# Reading the surface of an Hpt domain, mutation by mutation

A methionine sits among leucines and a phenylalanine on the helical face of our target, an Hpt domain-containing protein from Mycetocola. Here we compare variants of a 73-residue minibinder that meets this face with its first and third helices. Every structure and binding outcome below is computed, not measured.

Target: MSISPEERPLLEHAEIRRLCDALNGDRAACRLFLQSFCDRWAERLAALEQSLLHADVMHARDSILSIRTSSAMVGAQRLTQIASTIETTLTAGHTDEIGEPLRALRLCGVETVAALRAFMVEQAAAHAAATH

Starting binder: MDPKKAKFLRLAGRILRGMTGADVSIDEMAERILRLSQAPPQKDPRLRELRRISIDLMDDINDFMRKWRAKQQ

Each step mutates the running best, initially the starting binder, and only improvements carry forward.

## K7Q

Binder K7, in helix 1, grazes target A22 and N24. Does K7Q raise, lower or preserve binding?

It is predicted to preserve it. Glutamine rests against target L23, but removing the charge brings no clear benefit, so K7 stays.

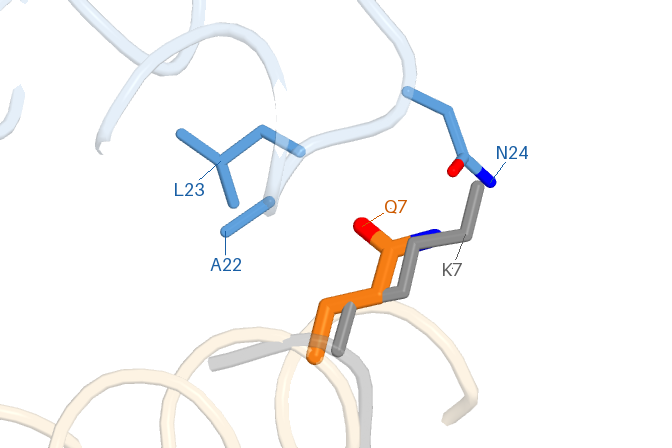
K7Q near target A22, L23 and N24, with the old side chain gray, the new one orange and target residues blue. Here and below, any dashes link polar atoms that lie close in one sampled model; the text counts only contacts that most of the models share.

## F64V+W68L

In binder helix 3, F64 contacts target A29, L32 and F33, while W68 covers target A28, A29 and L32. Good or bad for binding: F64V+W68L?

Neither, in the prediction. Valine still reaches L32 and F33, and leucine A29 and L32, suggesting that smaller hydrophobic residues can serve this patch.

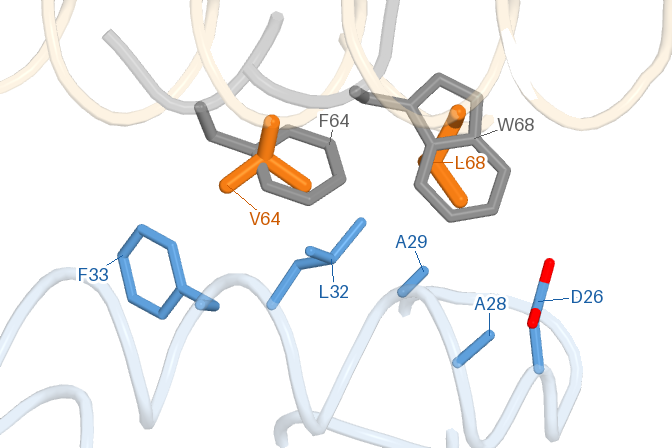
F64V+W68L beside target A28, A29, L32 and F33.

## A12R+R14D

In binder helix 1, A12 brushes target M73, and R14 sits near the like-charged target R18. Does A12R+R14D improve affinity?

No, predicted affinity drops sharply, and no reliable pose emerges. Aspartate should suit R18, so a bulky arginine near M73 may be the trouble, though neither mutation is tested alone.

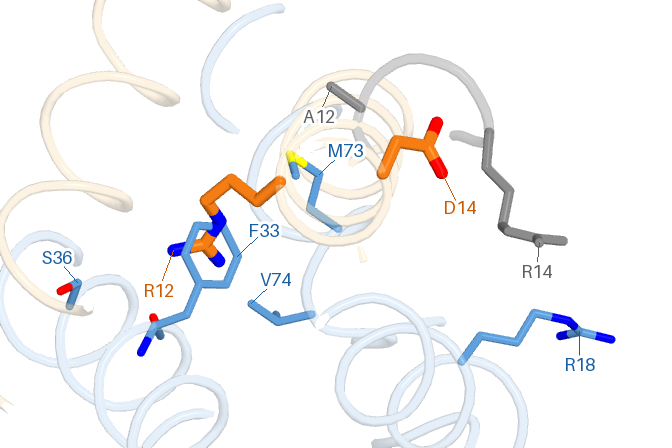
A12R+R14D laid onto the earlier pose, near target R18 and M73.

## K4E

Binder K4, in helix 1, forms a salt bridge with target D26 and touches target A29. True or false: K4E costs some binding.

True, modelled binding weakens, and the binder's placement becomes uncertain. Reversing the charge probably turns attraction to D26 into repulsion.

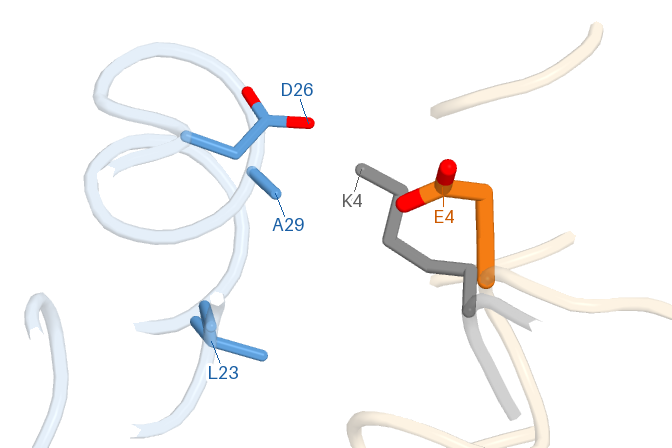
K4E beside target L23, D26 and A29.

## F8Y

Binder F8, in helix 1, nestles against target L23 and F33. After F8Y, does the binder hold on more or less avidly?

Less avidly, the model suggests. Tyrosine keeps L23 and hydrogen-bonds to the backbone of target A29, but loses F33. Accommodating the hydroxyl may pull the ring out of its hydrophobic seat.

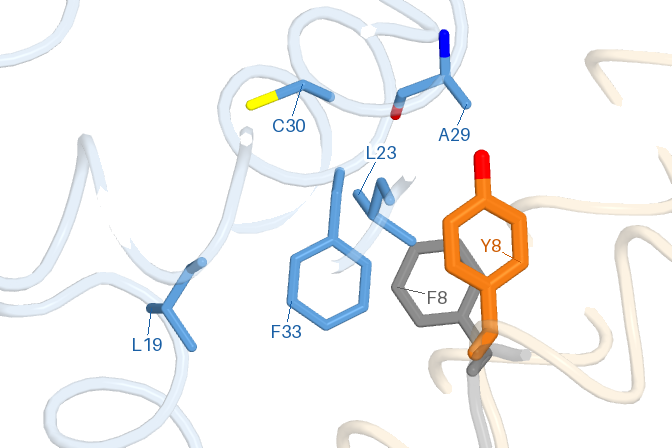
F8Y among target L19, L23, A29 and F33.

## L57N+D60Q

In binder helix 3, L57 lies against target T69 and M73, and D60 forms salt bridges with target R40 and R44. Does L57N+D60Q raise, lower or preserve binding?

It lowers predicted binding greatly, leaving no dependable pose. Losing a hydrophobic side chain and losing a paired charge could both contribute.

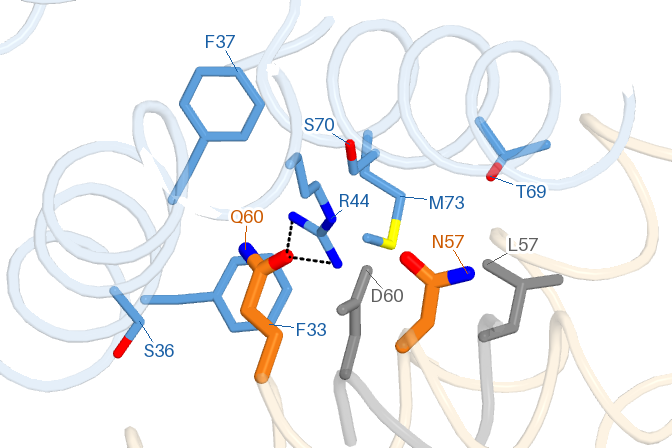
L57N+D60Q near target R44, T69 and M73.

## R52M+K67H

Along binder helix 3, R52 leans on target D62 and L65, while K67 skims target L32 and S36. Is R52M+K67H good or bad for binding?

Bad, by the prediction. Methionine keeps D62 but loses L65, and histidine makes no lasting contact. Removing a positive charge near D62 may matter, but the two effects cannot be separated.

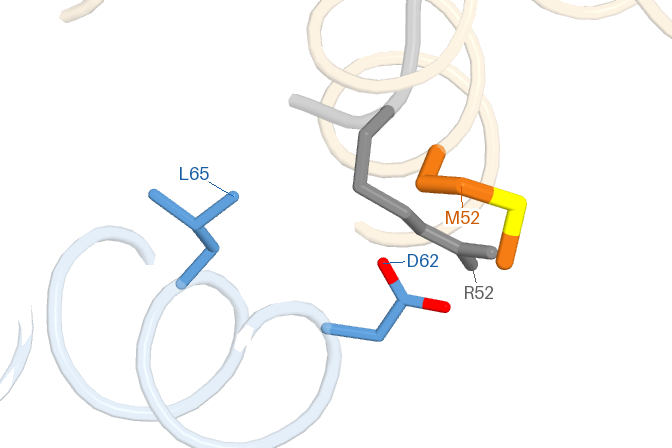
R52M beside target D62 and L65.

## L57E

Binder L57 rests on target T69 and M73. Can you tell whether L57E improves affinity?

It does not: computed affinity falls steeply, and the model cannot place the binder reliably. This single mutation shows that position 57 matters, probably because burying a carboxylate against methionine is costly.

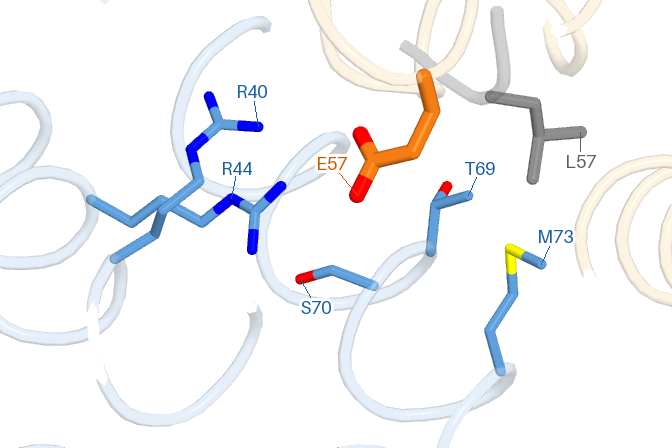
L57E laid onto the earlier pose, near target R44, T69 and M73.

## D63Q

Binder D63, in helix 3, has only glancing contact with target S36 and R40. True or false: D63Q gives up some binding.

True, the model predicts a loss, even though glutamine lies against R40 and hydrogen-bonds to it. The contacts do not explain this; perhaps aspartate's charge attracts the arginine from a distance.

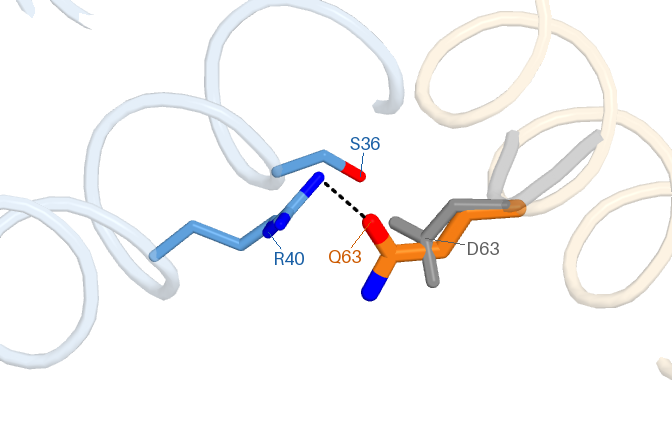
D63Q beside target S36 and R40.

## D59L+D60L

Binder D59 has no regular partner on the target, while its neighbor D60 pairs with target R40 and R44. Is binding more or less avid after D59L+D60L?

Far less avid, the prediction says, with no settled pose. Leucine cannot replace the salt bridges of D60, a likely cause, although D59L may contribute.

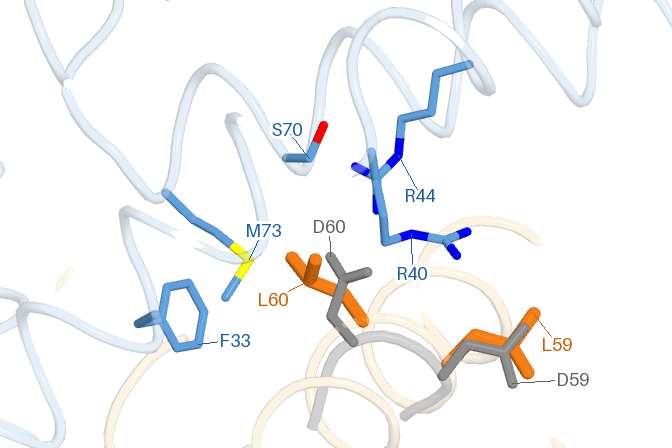
D59L+D60L near target F33, R40 and R44.

## I53T+L57E

In binder helix 3, I53 touches target L65, a turn away from where L57 meets target T69 and M73. Will I53T+L57E raise, lower or preserve binding?

It is expected to lower it severely, and the pose is unresolved. L57E alone does similar damage, so we learn little about threonine.

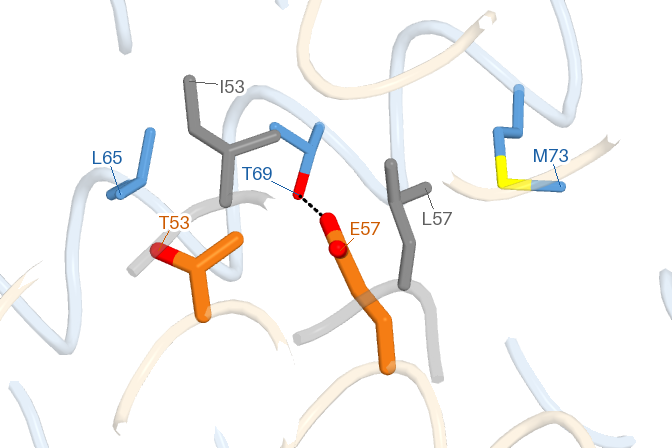
I53T+L57E beside target L65, T69 and M73.

## K7E+A12K

Binder K7 lightly touches target A22 and N24, and binder A12 just reaches target M73. Good or bad for binding: K7E+A12K?

Very bad, as modelled, with no trustworthy pose. As with A12R+R14D, a long, positive residue at position 12 may crowd M73, but again a second mutation clouds the cause.

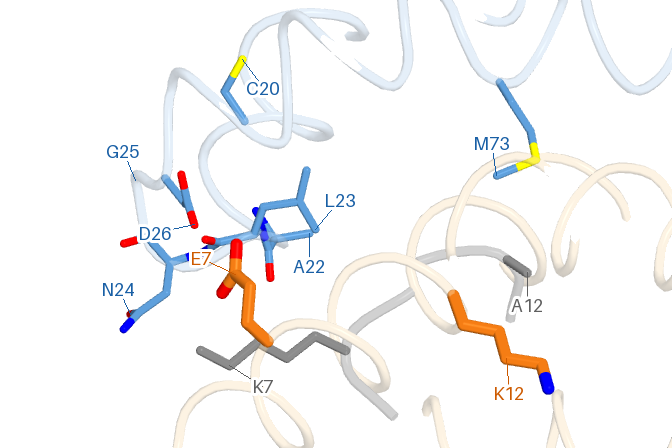
K7E+A12K laid onto the earlier pose, near target A22, N24, D26 and M73.

## D56Y+L57K

In helix 3, binder D56 contacts target S66, and binder L57 covers target T69 and M73. Does D56Y+L57K improve affinity?

No, predicted affinity plunges, and no convincing pose appears. Tyrosine's share is unknown, but lysine plausibly suits this hydrophobic spot no better than glutamate does.

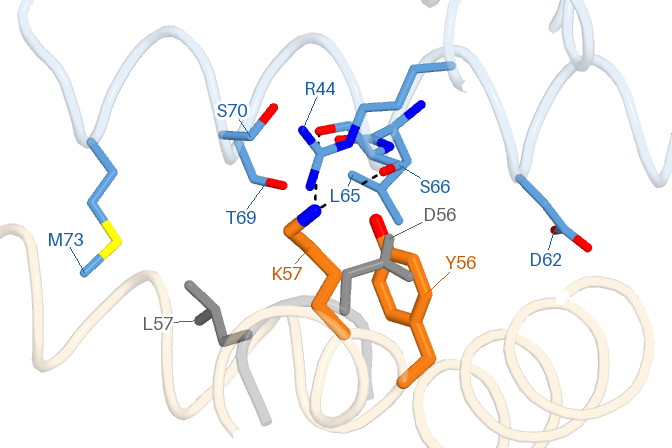
D56Y+L57K near target S66, T69 and M73.

## K7A

Binder K7 is still only skimming target A22 and N24. True or false: K7A costs some binding.

False; predicted binding rises greatly, and K7A joins the running best. Alanine settles against A22, while binder K4 gains packing with target L23 and D26, and binder W68 with D26. Binder L11 loses target L19. Since glutamine made little difference here, small size probably matters more than losing the charge, perhaps by letting the helix sit closer.

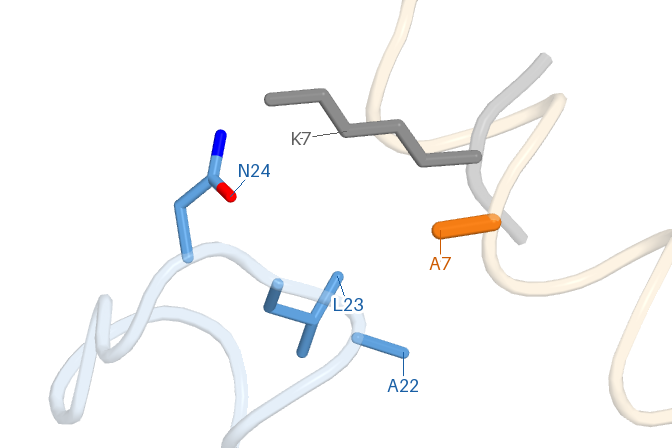
K7A beside target A22, L23 and N24.

## K4M+F8V

Binder K4 now touches target L23 and A29 and pairs with D26, while binder F8 meets target L19, L23 and F33. After K4M+F8V, is binding more or less avid?

Apparently neither; computed binding holds steady, and the pair is left behind. Methionine keeps L23 and A29, and valine keeps L23 and F33. New contacts may offset the losses: binder L11 reaches target L19 and A22, and binder K67 forms a salt bridge with target D39.

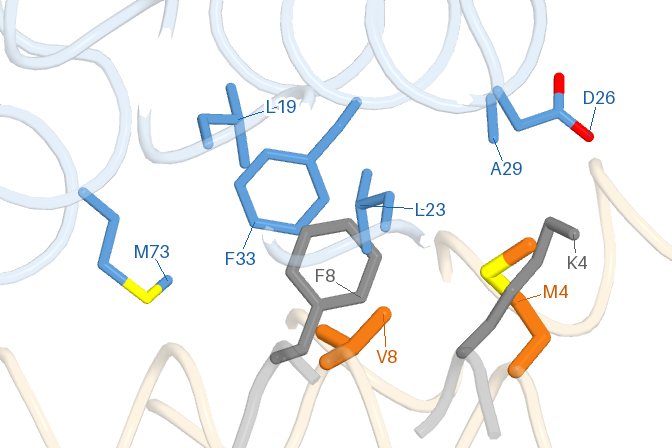
K4M+F8V among target L19, L23, D26, A29 and F33.

## F8W

Binder F8 fills the space by target L19, L23 and F33. Does F8W raise, lower or preserve binding?

It lowers modelled binding sharply, although tryptophan keeps those partners and adds target M73. The larger ring may displace helix 1: binder K4 loses its packing against target D26, and binder R14 loses a salt bridge with target E15.

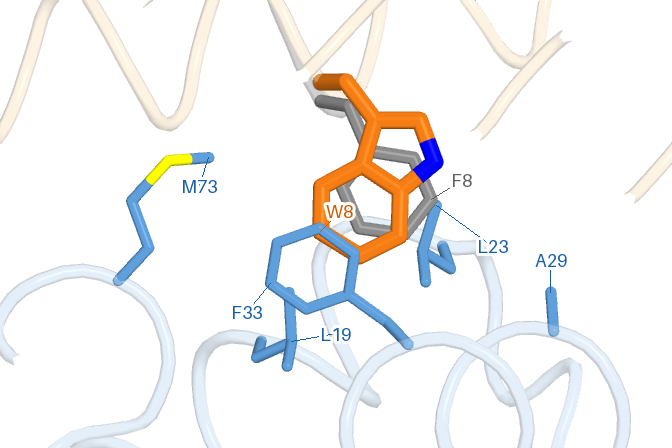
F8W among target L19, L23, F33 and M73.

## L11I+F64W

Binder L11, in helix 1, touches target M73, and binder F64 lies over target A29, L32 and F33. Is L11I+F64W good or bad for binding?

Good, the model predicts, and both enter the running best. Isoleucine keeps M73 and adds target L19 and A22. Tryptophan retains the old ring's partners and hydrogen-bonds to the backbone of A29. Fuller packing, the new bond or both could explain the gain.

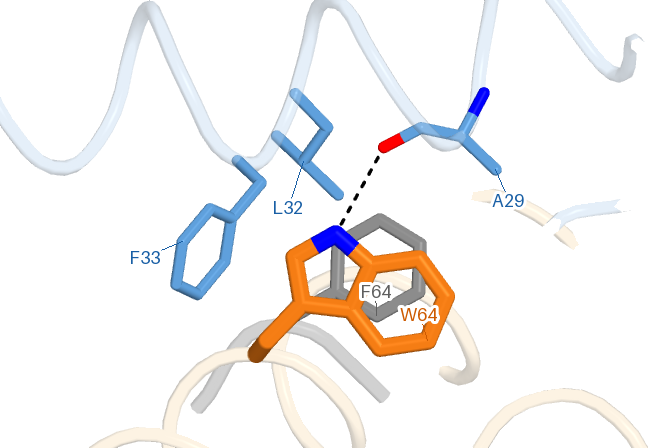
F64W beside target A29, L32 and F33.

## A7G+D56K

Binder A7 rests on target A22, while binder D56 now touches target L65 and S66 and hydrogen-bonds to T69. Would you say A7G+D56K improves affinity?

Yes, predicted affinity improves, and both mutations are kept. Glycine only brushes A22. Lysine stretches along L65, S66 and T69 and forms a salt bridge with target D62. That pairing is a plausible reason, though glycine's effect is not isolated.

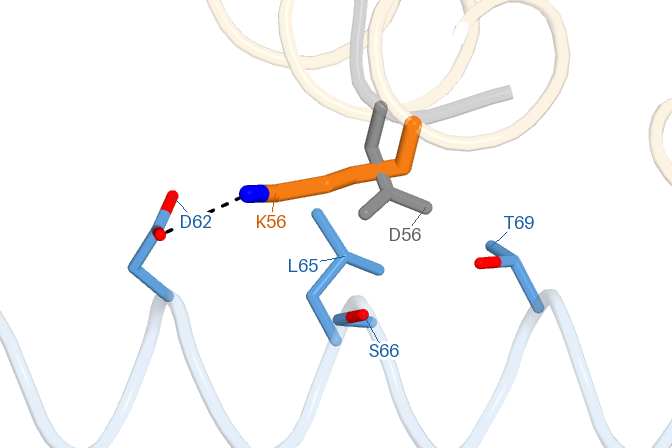
D56K beside target D62, L65, S66 and T69.

## The best design

The best variant carries K7G+L11I+D56K+F64W. It is predicted to bind far better than the start, with a confidently modelled interface.

Sequence: MDPKKAGFLRIAGRILRGMTGADVSIDEMAERILRLSQAPPQKDPRLRELRRISIKLMDDINDWMRKWRAKQQ

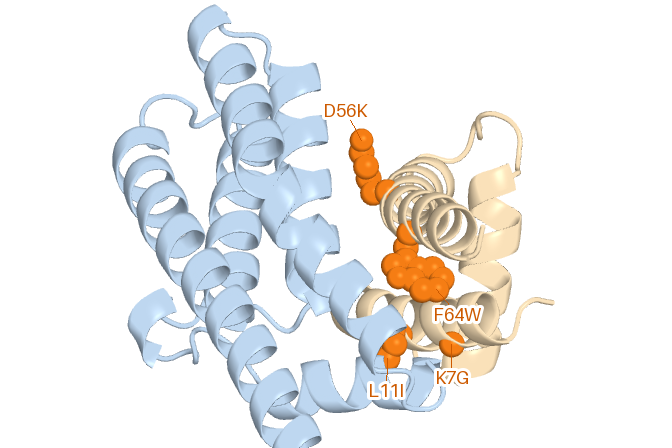
The final complex, with the target pale blue, the binder pale orange and side chains that differ from the start as orange spheres.

## What this target wants

The predictions favor hydrophobic cover around target M73 and F33, supplied by binder F8, I11, I15, L57 and W64. Keep leucine at 57, since every variant with a polar or charged residue there fares far worse. At 8, avoid anything larger than phenylalanine; valine is tolerated alongside K4M. Positions 64 and 68 accept smaller hydrophobic residues, though the best design has tryptophan at both.

Where binder helix 1 approaches target A22, the predictions favor a small residue at 7, either alanine or, alongside D56K, glycine. They also caution against long, positive residues at 12, although that evidence comes from paired mutations.

Around this core, they favor complementary charges: binder D60 and D63 near target R40 and R44, binder R52 and K56 near target D62, and no acid at binder position 4, opposite target D26. Extra contacts alone do not ensure better predicted binding, as D63Q and F8W show: size and charge must also suit the site.